The starting design was a 79-residue, largely helical minibinder, and it did not sit against its target in any reliably modeled position. That target was a ThiamineS protein from Thermincola, or possibly one domain of it.

Target sequence: MTIGKVTVYFCPPLNSITKKEKLDIPVEENIKLIDLEEHLIKQFPALANLSIKHIYYVIGDKSVSNREFLINAGEKVKLLFPMYGG

Starting binder sequence: GKEELLRQVEELLEELRRLPVKDRKFRDFTQVLRALRRVLKSKSPMSPEDREVFERFARLNMKNTRKYIERVKAELAAQ

Modelled complex:
């Protein structure tokens, strides 16, 4: 029996919050973006202090804002959040 | 549009590369701009809604990168 994975990359400044550059999440076939968010909040509660709707997702080479988007096993997901500029 | 944003991102990456300062902010801004560049170079279509959200995010990060570059240049000029 084989279970796949989705690799999540935490771009700055998120990597300072999670203390990780990346995380592999086991996925049988796919996972909805909204369910991925829930998993990340459970594992990294400090992310809950951010406005989750301001986290930008790049899945493969696509920017995705639809939280119902299906992410297939084997895909890479980059999380971006605005860098503090001022 | 997308072509103009890509040009601007590439210009900022070059401006960053030329800075004599390679601190944490340099690395962070560079990493984010490279992620933006990848999306801008992609041939995959985006919905109008996704494009609008992405372009706002891109412009905000470019503005903040420009502020960082200007701050570094001003500090060097004061030495």
């Amino acid at each position: 029996m084989t279970i796949g994975k989705v690799t999540v990359y935490f771009c700055p400044p998120l990597n300072s919050i999670t203390k990780k550059e990346k995380l592999d999440i086991p996925v049988e076939e796919n996972i909805k973006l909204i369910d991925l968010e829930e998993h990340l909040i459970k594992q990294f509660p400090a992310l809950a202090n951010l406005s989750i709707k301001h986290i930008y997702y790049v899945i493969g080479d696509k920017s995705v804002s639809n939280r119902e988007f299906l992410i297939n096993a084997g895909e890479k997901v980059k999380l971006l959040f605005p860098m503090y500029g001022g | 549009g997308k072509e103009e944003l890509l040009r601007q991102v590439e210009e900022l990456l070059e401006e960053l590369r030329r800075l004599p300062v390679k601190d944490r902010k340099f690395r962070d801004f560079t990493q984010v701009l490279r992620a933006l560049r990848r999306v801008l170079k992609s041939k995959s279509p985006m919905s109008p809604e996704d494009r609008e959200v992405f372009e706002r995010f891109a412009r905000l990060n470019m503005k903040n990168t420009r502020k960082y570059i200007e701050r570094v240049k001003a500090e060097l000029a004061a030495q």

All structures were computed, so every effect on binding described here is a prediction rather than a measurement. Each design was made by swapping binder residues in the best design so far, the baseline, and was compared with it.

Swapping L to M at position 60 and K to H at position 67 preserved predicted binding. In the binder's third helix, M60 lay against target P82, while H67 found no lasting partner. Neither swap was kept.

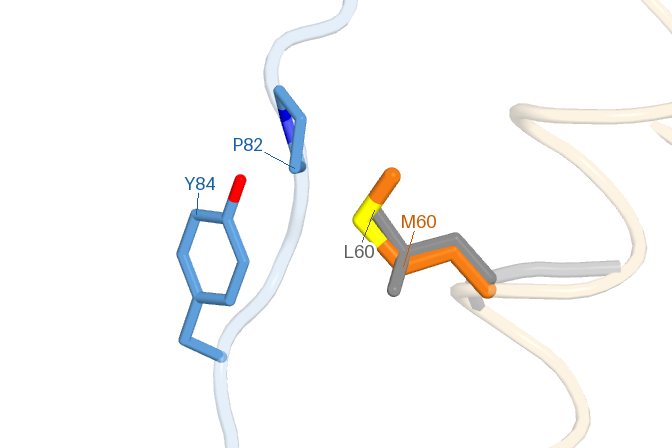
L to M at position 60 near target P82 and Y84, with the old side chain gray, the new one orange and target residues blue. Here and below, any dashes link polar atoms that lie close in one sampled model; the text goes by what most predictions agree on, which may be fewer bonds.

With F to L at position 54 and Y to F at position 68, predicted binding went up, and this design became the baseline. It had a credible pose, although L54 only grazed target S63 and F68 only grazed target G85. Such faint third-helix contacts did not explain the gain, and neither swap could be credited alone.

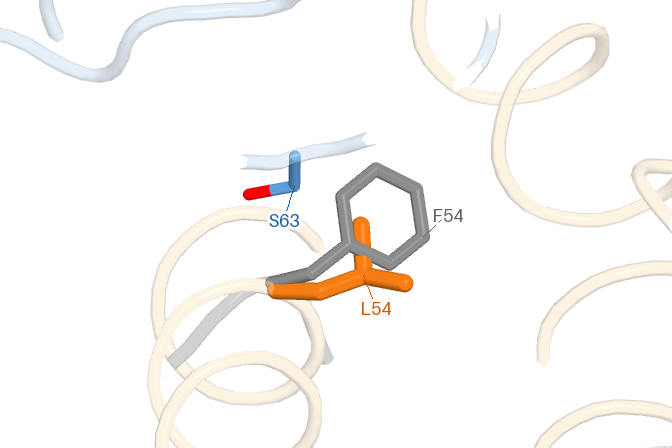
F to L at position 54, with target S63.

For D to G at position 28, S to A at position 44 and L to A at position 60, modeled binding deteriorated. The pose became uncertain. In the baseline, D28 of the second helix had rested on target P12 and M83, loop residue S44 had hydrogen-bonded to target D61 and touched K62, and L60 had covered target P82. Trimming all three plausibly removed too much support, and the design was discarded.

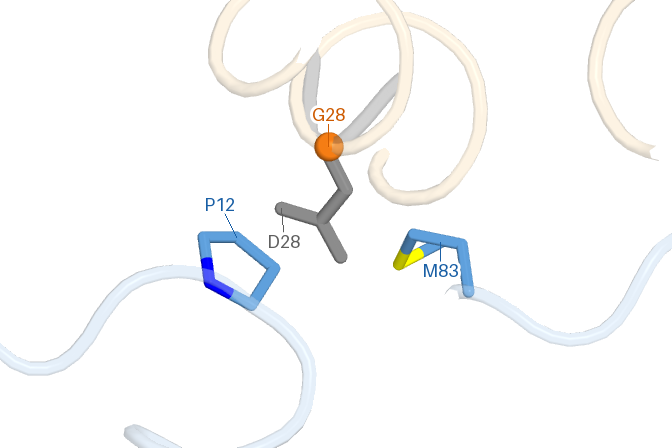
D to G at position 28, laid onto the earlier pose, with target P12 and M83.

The swap of L to E at position 54 appeared neutral for predicted affinity. The glutamate reached target Y56 and hydrogen-bonded to target S63, but binder N64 lost contact with target G85. These changes may have offset each other, and L54 stayed.

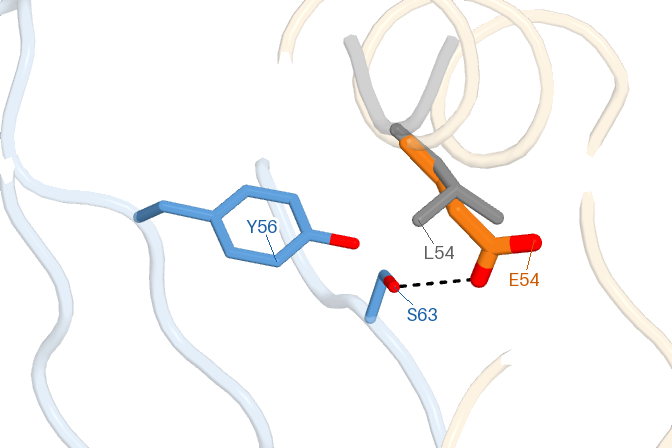
L to E at position 54, with target Y56 and S63.

For this binder, A to G at position 35 hindered predicted binding. The second-helix alanine had only brushed target L80, yet without it no reliable pose remained. Glycine offers no side chain and tends to destabilize helices, either of which could have mattered. Alanine was retained.

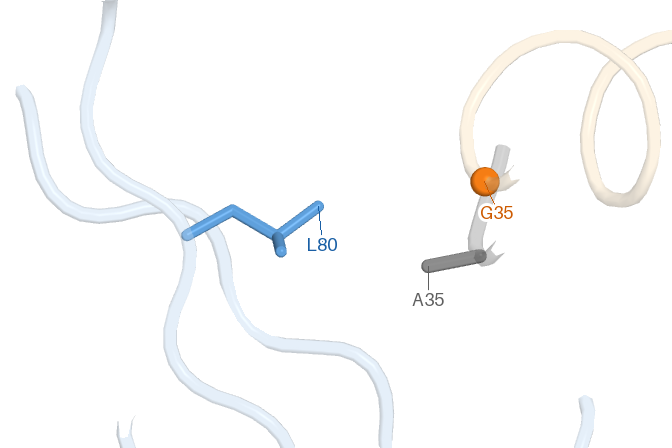
A to G at position 35, with target L80.

Changing K to A at position 25 left computed binding much as it was. The second-helix lysine had skimmed the target's tail, Y84 to G86, and alanine made no consistent contact. That light touch seemed dispensable here, but the baseline stood.

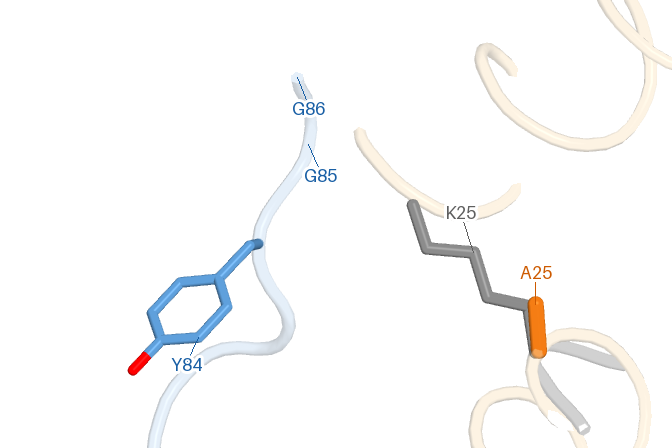
K to A at position 25, with target Y84, G85 and G86.

With R to K at position 38 and L to F at position 60, predicted binding stayed put. Lysine, like arginine, left a positive charge near target K78, so any repulsion presumably remained. F60 extended from target P82 to Y84 without evident benefit, and neither swap was adopted.

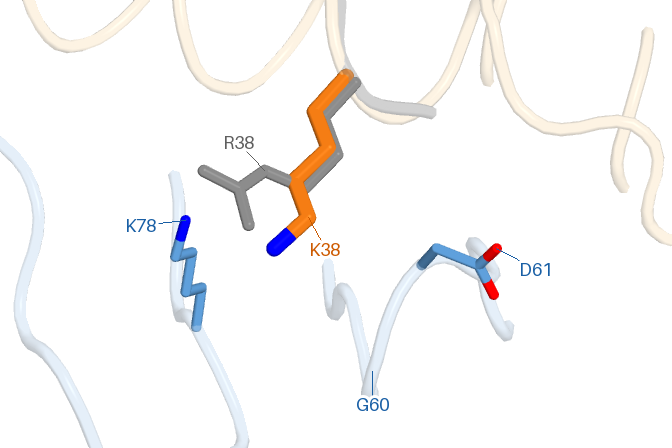
R to K at position 38, with target G60, D61 and K78.

After N to Q at position 61, modeled binding improved, giving a new baseline. Both amides hydrogen-bonded from the third helix to the backbone of target M83, while binder N64 lost its contact with target G85. The longer glutamine may have made the bond more comfortably, though the contacts alone did not account for the gain.

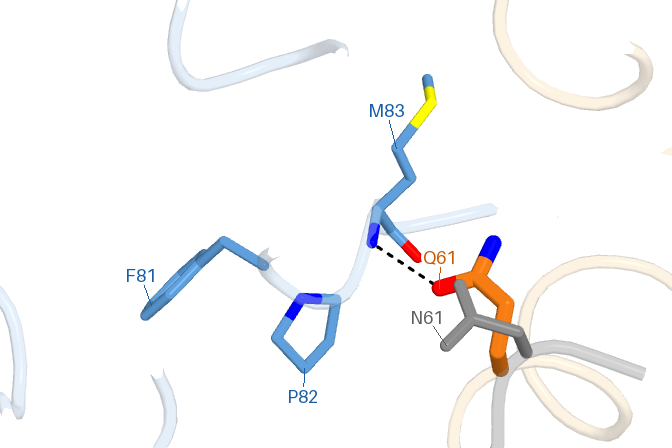
N to Q at position 61, with target F81, P82 and M83.

Swapping E to R at position 49 and Q to K at position 61 brought a large predicted loss of affinity. No dependable pose survived. E49 had only brushed target S65, whereas Q61 had bonded to the target M83 backbone. Replacing that neutral amide with a charge was the likelier cause, but the rejected swaps were not separated.

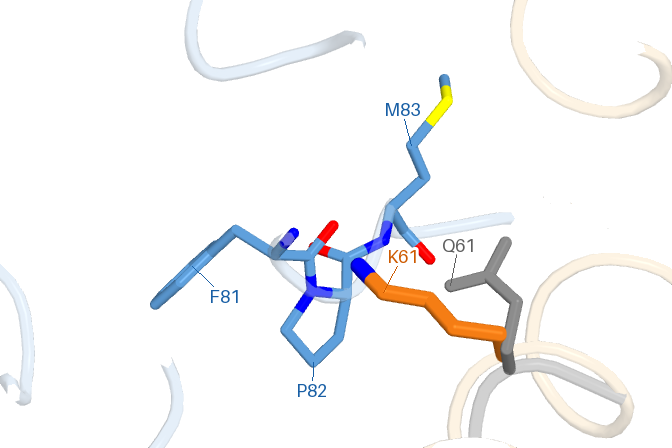
Q to K at position 61, laid onto the earlier pose, with target F81, P82 and M83.

Together, Q to E at position 31 and V to N at position 32 hindered predicted binding. E31 still lay on target P12 but brought a negative charge near target E21. V32 had touched target P12 and M83, whereas N32 gave up M83, stayed on P12 and hydrogen-bonded to its backbone. Charge repulsion or a polar group on this greasy patch could have been responsible, and the pair was dropped.

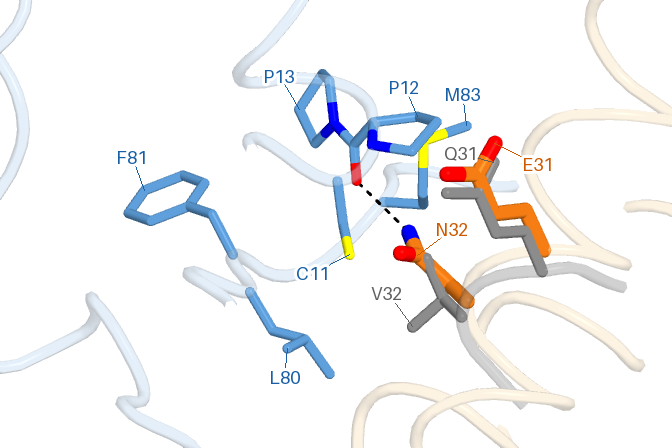
V to N at position 32 and Q to E at position 31, with target C11, P12, P13, L80, F81 and M83.

The swap of A to I at position 35 greatly strengthened predicted binding and was carried forward. Where alanine had hardly reached target L80, isoleucine nestled against V58, K78 and L80 on the target's strands. Binder R38 also gained contact with target D61, while V32 lost target M83. The progression from glycine through alanine to isoleucine suggested a hydrophobic patch that rewarded filling.

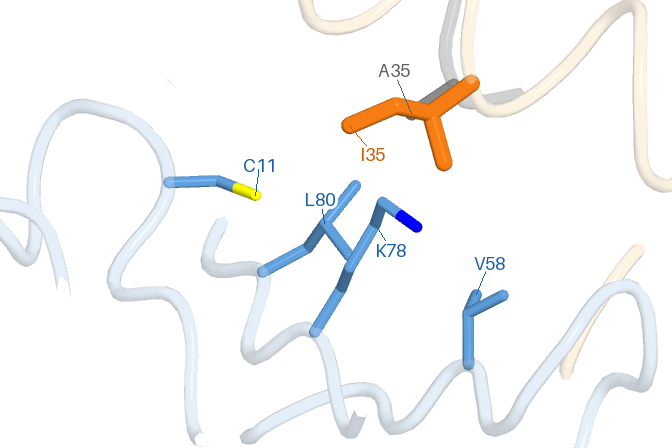
A to I at position 35, with target C11, V58, K78 and L80.

With Q to E at position 31, V to A at position 53 and L to I at position 60, computed binding rose, and all three entered the baseline. The positions kept their respective target partners, P12, Y56 and P82, and binder D50 lost contact with target V64, so the gain had no obvious structural source. E31 no longer sat close to target E21. Its tolerance here cast suspicion on N32 in the earlier pair, although the baselines differed.

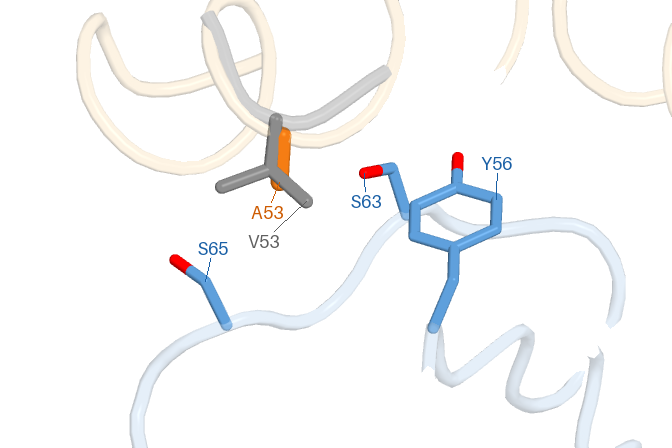
V to A at position 53, with target Y56, S63 and S65.

For E to K at position 49 and K to T at position 67, modeled binding persisted essentially unchanged. Position 49 still grazed target S65, and threonine lay on target G85 as lysine had, though binder F68 lost its backbone hydrogen bond to G85. The swaps were not kept, but tolerance of a positive charge at 49 pointed further toward K61 as the earlier liability.

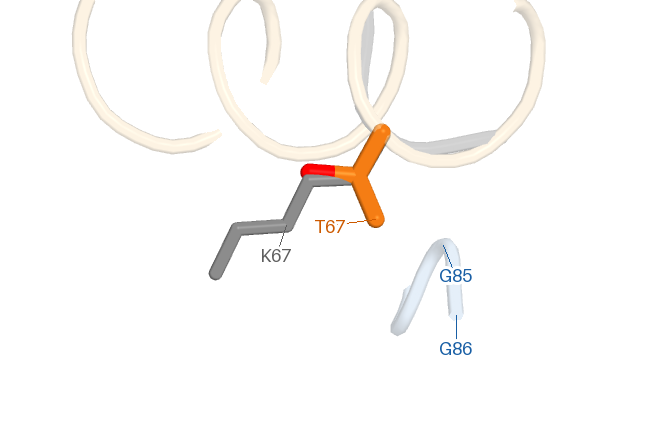
K to T at position 67, with target G85 and G86.

Changing V to H at position 39 and D to T at position 50 caused a steep fall in predicted affinity. D50, in the third helix, had hydrogen-bonded to target S63 and to both the backbone and side chain of S65. Threonine still touched S63 but kept only the bond to the S65 side chain. H39 retained valine's contact with target V58 and reached D61, which binder R38 no longer touched. Binder R24, V32 and I35 gained contacts with target S16, P12 and C11, respectively, without compensating. Either the thinned bonding network or the bulkier, more polar histidine could have been responsible, and the baseline was retained.

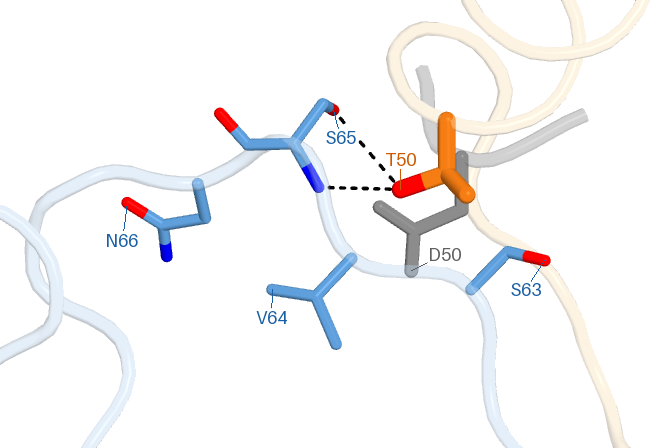
D to T at position 50, with target S63, V64, S65 and N66.

In combination, K to W at position 25 and L to F at position 36 severely hindered predicted binding. K25 had by then been hydrogen-bonding to the target Y84 backbone, whereas tryptophan lay on target M83 and G85. L36 had just touched target Y56, and phenylalanine pressed on both Y56 and L80. Binder D50 and Q61 gained packing on target V64 and M83, respectively, but K67 and F68 lost their hold on target G85. The added bulk may have displaced the target's tail, and neither swap was kept.

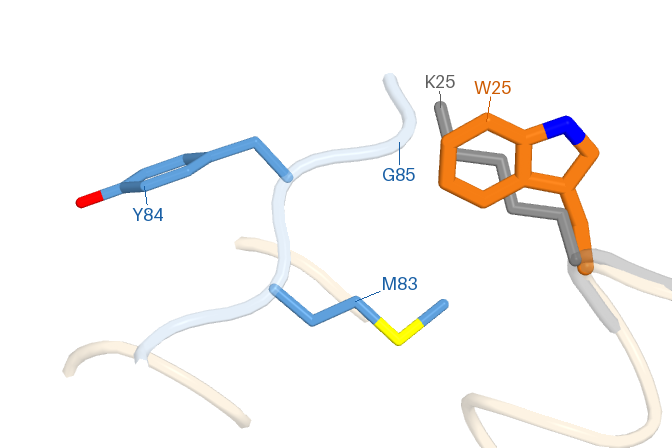
K to W at position 25, with target M83, Y84 and G85.

Swapping R to Q at position 71 preserved predicted binding. The third-helix arginine had skimmed target G85 and G86, and glutamine skimmed only G85. The position appeared peripheral, and arginine stayed.

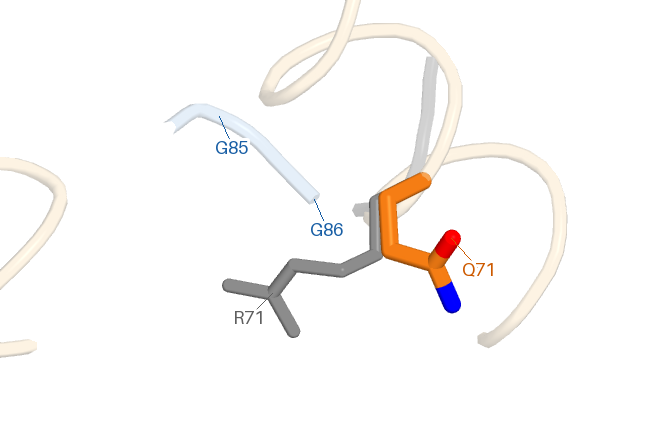
R to Q at position 71, with target G85 and G86.

With D to G at position 28 alone, predicted binding went down. Aspartate had rested on target P12 and M83, which glycine scarcely reached, and binder K67 also lost target G85. Lost packing or a looser helix could explain this, and may have contributed to the earlier triple swap's decline. D28 was retained.

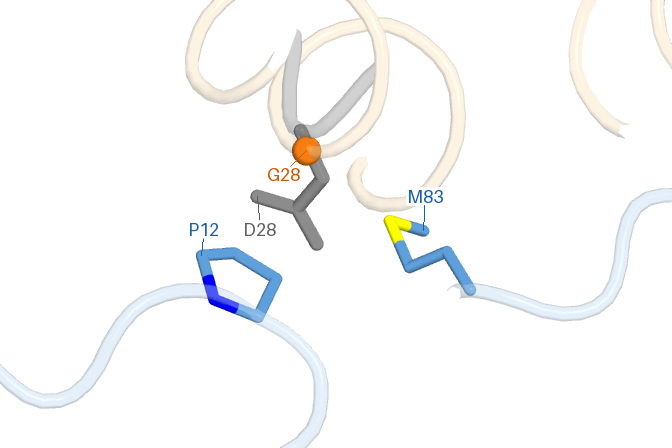
D to G at position 28, with target P12 and M83.

The best design overall carried E31, I35, A53, L54, I60, Q61 and F68 in place of the starting residues. It had a confidently modeled interface and was predicted to bind far better than the start.

Final binder sequence: GKEELLRQVEELLEELRRLPVKDRKFRDFTEVLRILRRVLKSKSPMSPEDREALERFARIQMKNTRKFIERVKAELAAQ

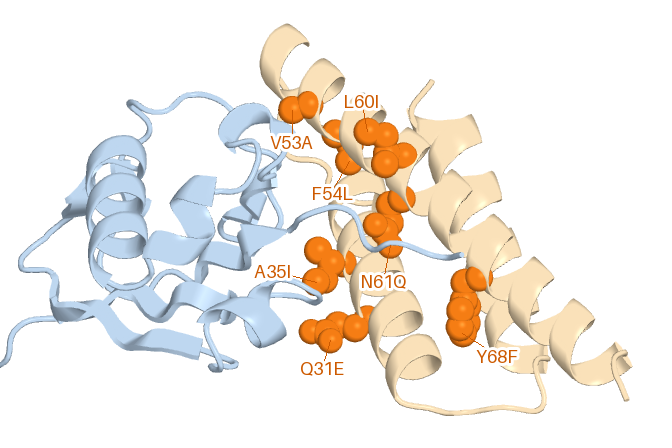
The final complex, with the target pale blue, the binder pale orange and side chains differing from the start as orange spheres.

Against this target, the predictions favored a hydrophobic center bordered by hydrogen bonds. The clearest preferences were a branched hydrophobic residue at binder position 35, covering target V58, K78 and L80, and glutamine at 61, bonding to the target M83 backbone. Around them, binder V39 met target V58, A53 and L54 met Y56, and I60 met P82. Binder F57, never varied, spanned target Y56 and L80 to P82.

At the margins, the favored design kept binder D28 against target P12 and M83, D50 bonded to target S63 and S65, and R38 in a salt bridge with target D61. Binder K25, F29, N64, K67 and F68 lined the target's tail, while positions 49, 67 and 71 tolerated change. The predictions argued against glycine at 28 or 35 and, on the weaker evidence of paired swaps, against asparagine at 32, lysine at 61, histidine at 39 with threonine at 50, and large aromatics at both 25 and 36.